Designing a minibinder for hydroxymyristoyl-ACP dehydratase

This site on hydroxymyristoyl-ACP dehydratase from Myxococcota poses a mixed chemical problem. Greasy methionines and leucines lie among histidines, acidic side chains and exposed backbone, so a binder must cover nonpolar surface while still giving polar groups their hydrogen-bond partners. The binder here has 82 residues and meets the site mainly with its strands. Every structure and binding effect below is computed, not measured.

Target sequence: MHSLLKNLPHEGPMLFLDDVEEVSWSTIRTRTTFGPDFLMVHEGAVSPLVVLELFAQSAAALMAHRQAKTDRPDVSGFLLGARKLDVHVDAFAVGDVVRTEAEEKWGAGALAQFDCRCFLGDRLVAEGAINVAAGSL

Starting binder: MLKGKKVSEKVKEKGNVYVFLAKSKDYSAIAYFFKLKKSDMVHFAAYLYDLKKKKIEHLSVAIVPLEKAIKLFEKAKKLFLQ

Structure prediction before any mutation:
């Protein structure tokens, strides 16, 4: 597990990100496998709503990356809302591997806006724009 | 808000996470809360999605004490199932 994910405030079953594949100052790409033990599995499937949490946790991981670079106390990002969510699947199946990309578009103080995309293989399956608040735990 | 006669729902507890999952042909719903690391506070979230209109009908998030998170979770379940 990527060390960046260990610093998130989410405990075991609530941490949905398996790995950080790429991270820069303003962007991150994460990977999630919807295994049979994945928390949000219901009747062999996962609700597309789960992408909101993938977006939020990916944004939080990017914010944690920046904080580590600045030698500041832990700061965690929390979803405040979604300005946009478009989903192009009715559900995910157990065994699906998705990749989530988040890009910070704007930030001031404790507030940040992210544009996010979720992919199943090469297929864009969701896109959204979320608002996130930074806060110390 | 979940309509139709074929509502599928489940409540799960895993570790310190409580999750409500529900779906019908028209809506998908999730509510959950979990205790944050190194804090006595609890993160609560609830989402309702209209599968036909492809739009979020409800989104709420709160960081609150446990007793309030439980009340919010039960309220969300009742709201989503009516």

Each candidate adds mutations to the incumbent, the best design so far. Target residues are marked as such, and all others belong to the binder.

Q: K12, on strand 1, hydrogen-bonds to the backbone of target L39 and V41. F34, on strand 3, lies against target H10 and M14, while loop residue K37 bonds to the backbone of target K6, L8 and P9. If K12R, F34L and K37R go into the binder, is the complex more or less stable?

A: Less stable, by prediction, so the start remains the incumbent. R37 preserves the lysine's contacts, but R12 loses its hydrogen bonds and L34 no longer reaches target H10. Either loss could be responsible.

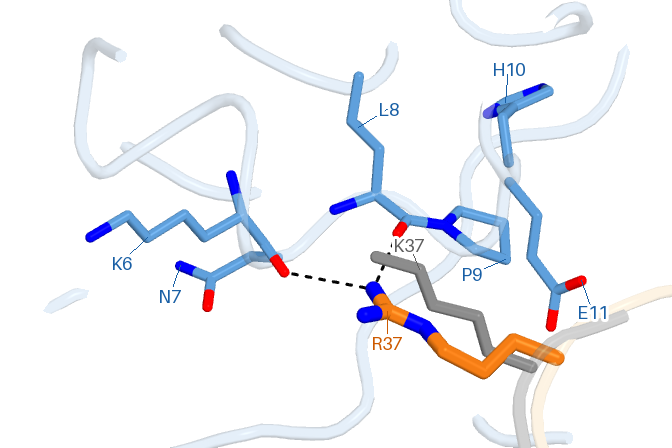
K37R beside target K6 through E11, with the old side chain gray, the new one orange and target residues blue. These views use one predicted model apiece and draw its polar contacts as dashes; the text counts only contacts that most of the models share.

Q: V61, on strand 5, only grazes target L79. Does the V61A candidate bind more tightly than the incumbent?

A: No, it is predicted to bind about as tightly, and valine stays. A61 meets target L80, L36 and H43 settle against target F78, and H43 bonds to the backbone of target L79. These added contacts bring no clear benefit.

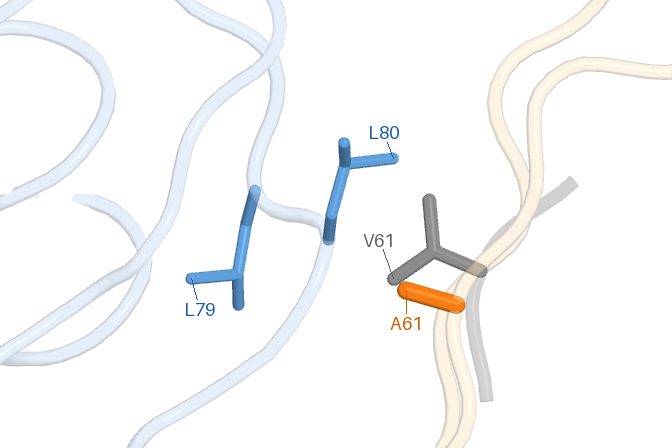
V61A with target L79 and L80.

Q: Loop residue L36 just brushes target P9 and F78, and H43, on strand 4, has no lasting contact. Are L36I and H43Q together harmful or helpful to the complex?

A: Helpful in the prediction, and both are carried forward. I36 and Q43 each rest against target F78, I36 and I63 reach target L137, and V61 meets target L80. Better coverage of the aromatic ring is a plausible reason, though neither mutation can be credited alone.

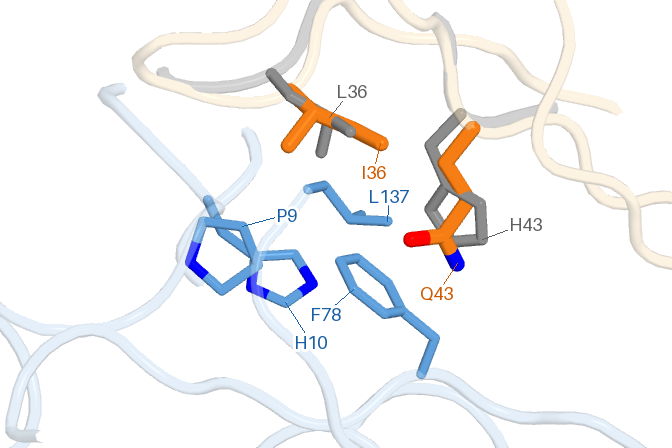
L36I and H43Q with target P9, H10, F78 and L137.

Q: E9, on strand 1, skims target H42, while L21, on strand 2, sits against target M40 and H42. Claim: the candidate with E9Y and L21Y is a better binder than the incumbent. Agree or disagree?

A: Disagree; its predicted binding is worse, and it is dropped. Y9 stays at the margin, and Y21 keeps target H42 but leaves target M40. The longer, rigid ring may fit this spot less well than leucine does.

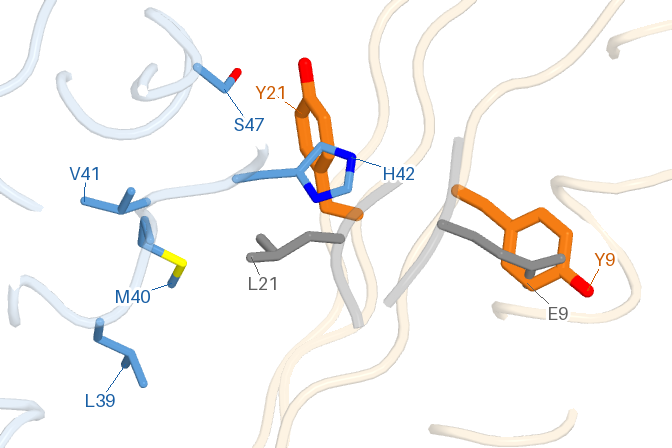
L21Y and E9Y near target M40, V41 and H42.

Q: S8, on strand 1, hydrogen-bonds to target H42 and E43. Y32, on strand 3, covers target M14 and M40 and bonds to target E53, while I36 touches target F78 and L137. With S8L, Y32Q and I36S, is the complex more or less stable?

A: Far less stable, as computed, so none is kept. The candidate cannot be placed reliably on the target, leaving its contacts unknown. It removes a bonding hydroxyl, an aromatic platform and a nonpolar contact at once, and any of these could matter.

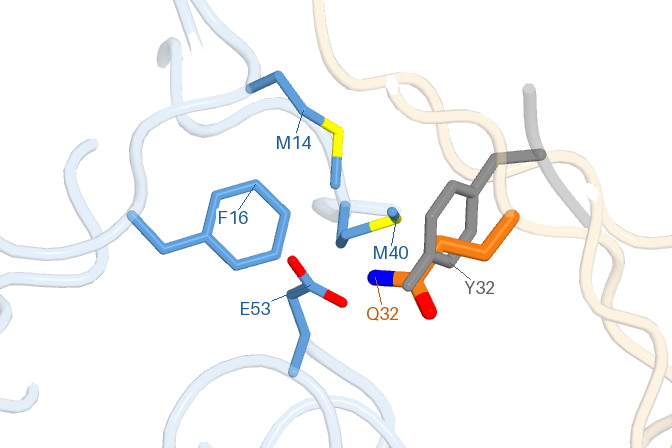
Y32Q, laid onto the earlier design's pose, with target M14, F16, M40 and E53.

Q: S8 bonds to target H42 and E43, nearby K10 grazes target H42, and K37 holds the backbone of target K6, L8 and P9. Does the candidate with S8K, K10A and K37Y bind more tightly than the incumbent?

A: No, less tightly in the model, and it is set aside. K8 forms a salt bridge with target E43 and bonds through its backbone to target H42, while A10 remains peripheral. Y37 keeps the backbone pairing with target P9 but loses the bonds to target K6 and L8. A flexible, positive side chain probably suits that loop's carbonyls better.

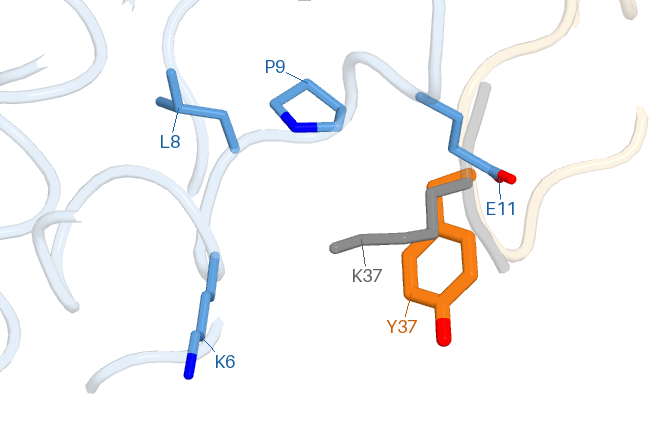
K37Y with target K6, L8, P9 and E11.

Q: Along strand 3, S28 hydrogen-bonds to target S47, I30 touches target M40, S47 and L49, and F34 covers target H10 and M14. Is the combination of S28E, I30V and F34Y harmful or helpful?

A: Harmful, by prediction, so the incumbent stands. E28 retains the bond to target S47 and Y34 adds one to target H10. However, V30 loses target S47, and V19 and Y32 both lose target M40. Looser packing around that methionine may outweigh the new bond, but no single mutation can be blamed.

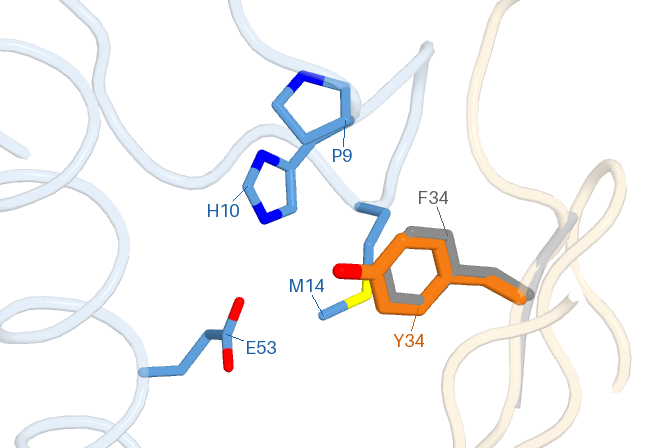
F34Y with target P9, H10, M14 and E53.

Q: I30 lies against target M40, S47 and L49, F34 against target H10 and M14, and K37 along the target's backbone at K6, L8 and P9. Claim: I30L, F34M and K37N make a better binder. Agree or disagree?

A: Disagree; predicted binding is far worse, and all are discarded. L30 and M34 keep most of the old partners, but Y32 loses target M40 and N37 holds only target P9. Asparagine seems too short to span the loop as lysine does, which may account for part of the drop.

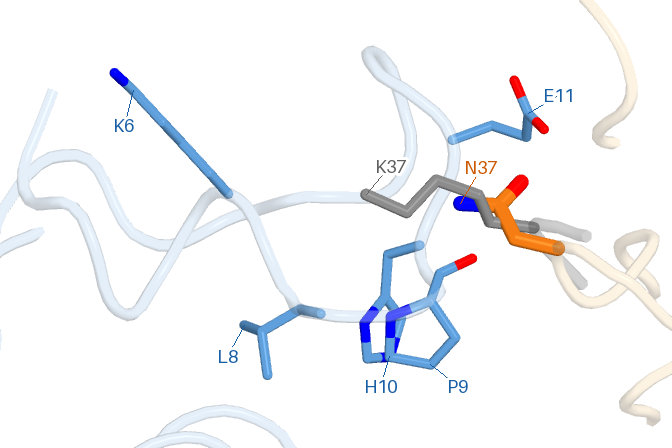
K37N with target K6, L8, P9, H10 and E11.

Q: E9 makes only glancing contact with target H42. If E9S goes in, is the complex more or less stable?

A: About equally stable in the model, so glutamate stays. Serine is just as marginal, which suggests that this side chain contributes little to the interface.

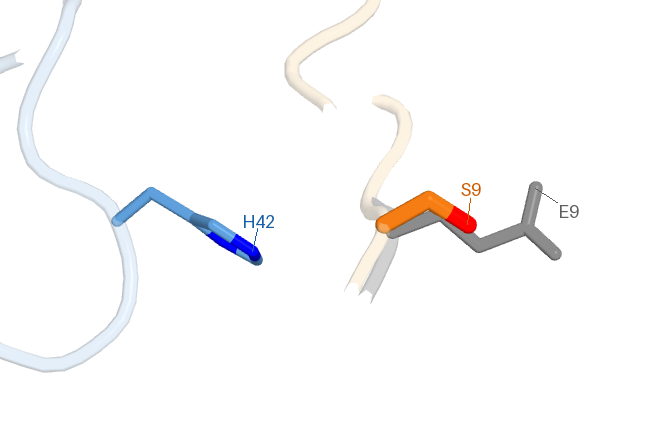
E9S with target H42.

Q: F34 covers target H10 and M14, and V61 now rests on target L79 and L80. Does the candidate with F34I and V61W bind more tightly than the incumbent?

A: No, it is predicted to bind far less tightly and is rejected. W61 keeps its neighbors and bonds to the backbone of target L79. Yet I34 loses target H10, and K37 loses its backbone pairing with target P9. Removing the ring at 34 may loosen the hold on that loop, and the bulky tryptophan may also shift the binder.

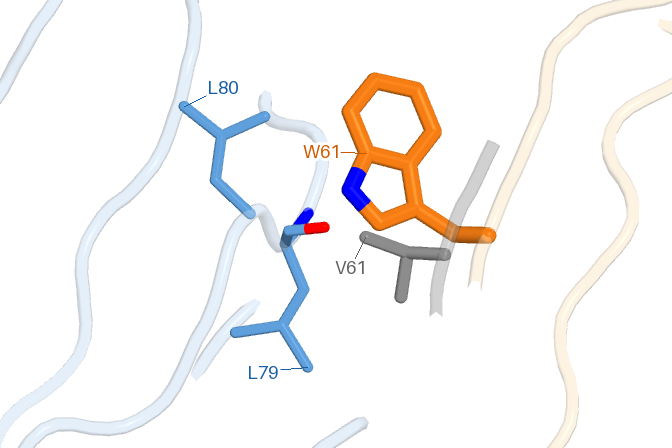
V61W with target L79 and L80.

Q: V17, on strand 2, nestles against target M14 and L39, and I56, on strand 5, touches target L85. Are V17M and I56F harmful or helpful together?

A: Harmful, as modelled, and neither is kept. F56 spreads over target L52, A82 and L85, but M17 trades both of valine's partners for target P13, and Y47 loses target L49. Either larger side chain could be disturbing how the strands sit.

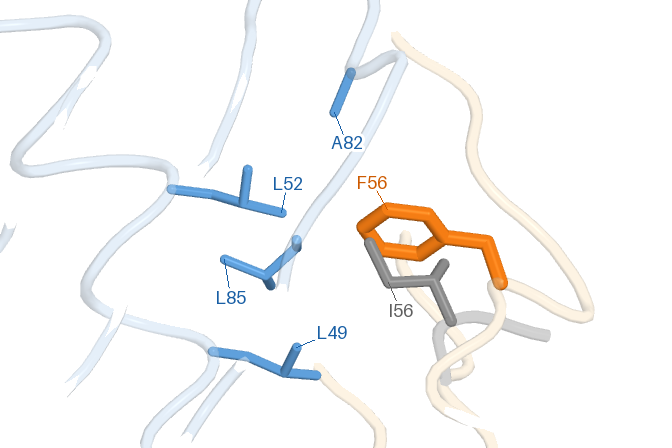
I56F with target L49, L52, A82 and L85.

Q: I56 has target L85 as its partner. Claim: the I56L candidate is a better binder than the incumbent. Agree or disagree?

A: Agree, it is predicted to bind better and becomes the incumbent. L56 contacts target L52, in a helix, in place of target L85. Leucine and isoleucine are equal in size, so the gain likely comes from shape, with the branch one carbon farther from the backbone.

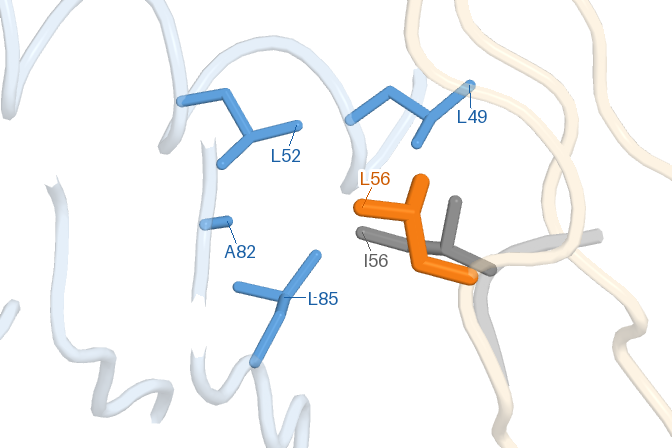
I56L with target L49, L52, A82 and L85.

Q: L21 sits against target M40 and H42. If L21K goes in, is the complex more or less stable?

A: Far less stable, by prediction, so leucine stays. K21 still touches target H42 and bonds to the backbone of target V41, but it abandons target M40. S8 also loses its bonds to target H42 and E43, and K12 its bond to target L39. A charge here apparently unsettles the neighboring polar network as well as the packing.

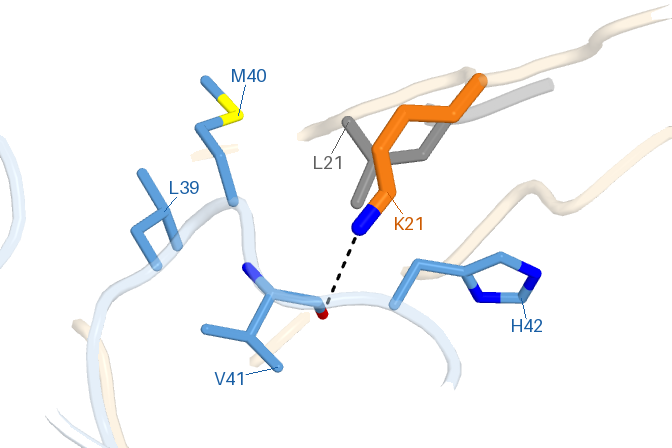
L21K with target L39, M40, V41 and H42.

Q: The small S28 hydrogen-bonds to target S47. Does the S28Y candidate bind more tightly than the incumbent?

A: No, its computed binding is weaker, and serine remains. Y28 leans on target S47 and P48 without the hydrogen bond. A new salt bridge between K23 and target E43 does not make up the difference. Tyrosine probably carries its hydroxyl too far out for so close a partner.

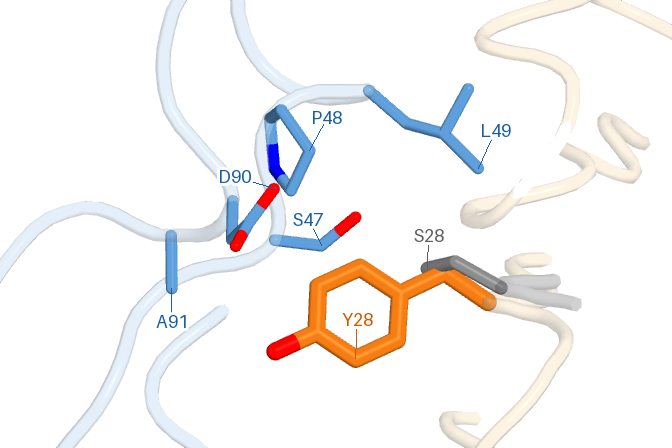
S28Y near target S47, P48 and L49.

Q: F34 covers target H10 and M14. Y47, on strand 4, touches target L49, L52 and L79, and V61 touches target L79 and L80. Is the combination of F34Y, Y47E and V61T harmful or helpful?

A: Helpful, in the prediction, and all three join the incumbent. Y34 keeps the ring contacts and bonds to target H10, while T61 bonds to the backbone of target L79. E47 retains only target L49, but Y49 and L51 gain target P48, and L56 reaches target L85. Hydroxyls that add bonds with little change in shape may explain the gain. Still, F34Y also appears in an earlier losing candidate, so credit belongs to the set.

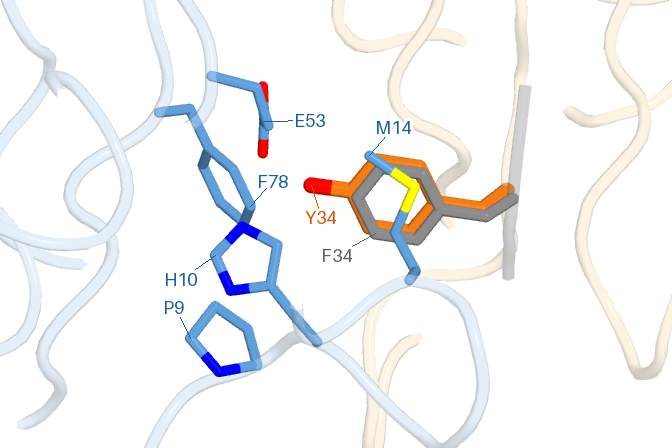
F34Y with target P9, H10, M14, E53 and F78.

Q: L21 contacts target M40 and H42, and loop residue L51 contacts target P48. Claim: the candidate with L21Y and L51F is a better binder. Agree or disagree?

A: Disagree; it is expected to bind worse and is dropped. Y21 keeps both partners and bonds to the backbone of target M40 and V41. F51 adds target D90, while Y49 loses target P48. The contacts do not readily explain the result, although every candidate that replaces L21 has fared poorly.

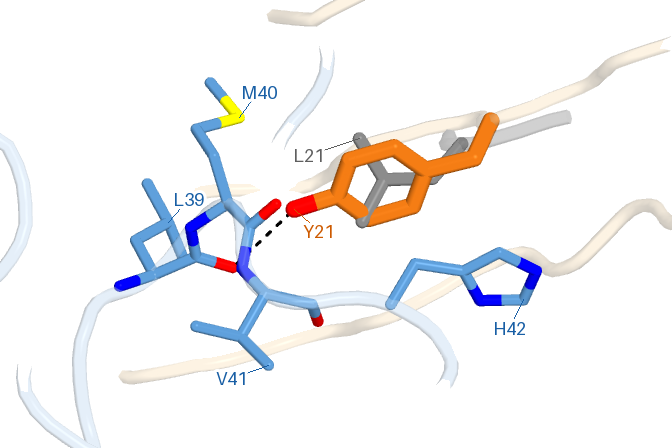
L21Y with target L39, M40, V41 and H42.

Q: K35, on strand 3, scarcely reaches target P9. If K35I goes in, is the complex more or less stable?

A: About equally stable, as computed, so lysine stays. I35 makes no persistent contact, and K37 loses its bond to target L8 at no evident cost. Position 35 seems to lie outside the working interface.

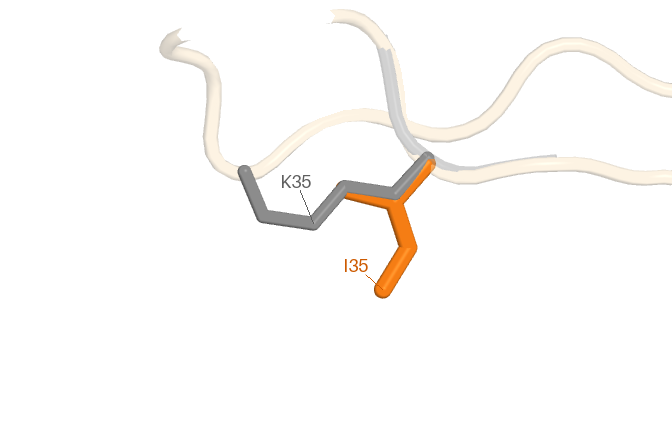
K35I, with no target residue near enough to be drawn.

Q: I30 rests on target M40 and L49, while Y32 covers target M14 and M40 and bonds to target E53. Does the candidate with I30V and Y32W bind more tightly than the incumbent?

A: No, about as tightly by prediction, and the incumbent stands. V30 keeps both partners. W32 covers the same methionines and reaches target F16, but touches target E53 without a hydrogen bond, and V19 loses target M40. The broader ring may roughly repay those losses.

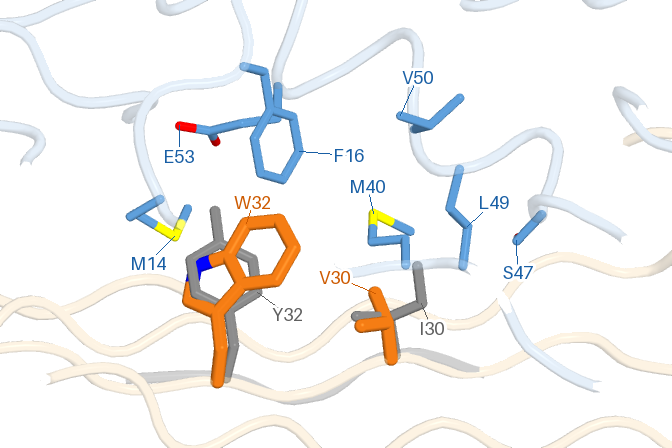
Y32W and I30V near target M14, F16, M40, L49 and E53.

The best design overall carries L36I, H43Q, I56L, F34Y, Y47E and V61T. It is predicted to bind far better than the start, with a confidently modelled interface.

Final binder: MLKGKKVSEKVKEKGNVYVFLAKSKDYSAIAYFYKIKKSDMVQFAAELYDLKKKKLEHLSTAIVPLEKAIKLFEKAKKLFLQ

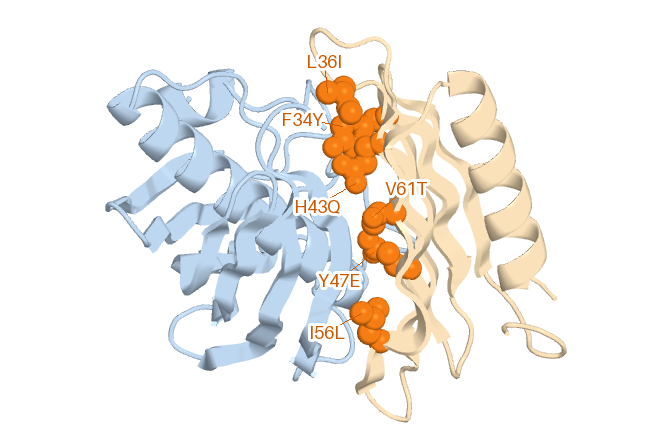
The final complex, with the target pale blue, the binder pale orange and side chains that differ from the start as orange spheres.

The predictions favor a compact nonpolar center, with V17, V19, L21 and I30 covering target M14, L39, M40 and L49. Beside it they favor aromatic rings at 32 and 34, where tyrosines can also bond to target E53 and H10. Leucine at 56, facing target L52 and L85, is the one gain isolated by a single mutation. I36 and Q43 around target F78 are supported only as a pair, and Y34, E47 and T61 only as a group.

Around that center, the predictions favor polar side chains of suitable reach: serine at 8 for target H42 and E43, serine at 28 for target S47, and lysines at 12 and 37 for the target's exposed loop backbone. They argue most directly against lysine at 21 and tyrosine at 28. Less directly, they disfavor tyrosine at 21, a nonaromatic residue at 34 and loss of the long, positive side chain at 37. Positions 9 and 35 appear to offer little, and added contacts alone are no assurance of better predicted binding.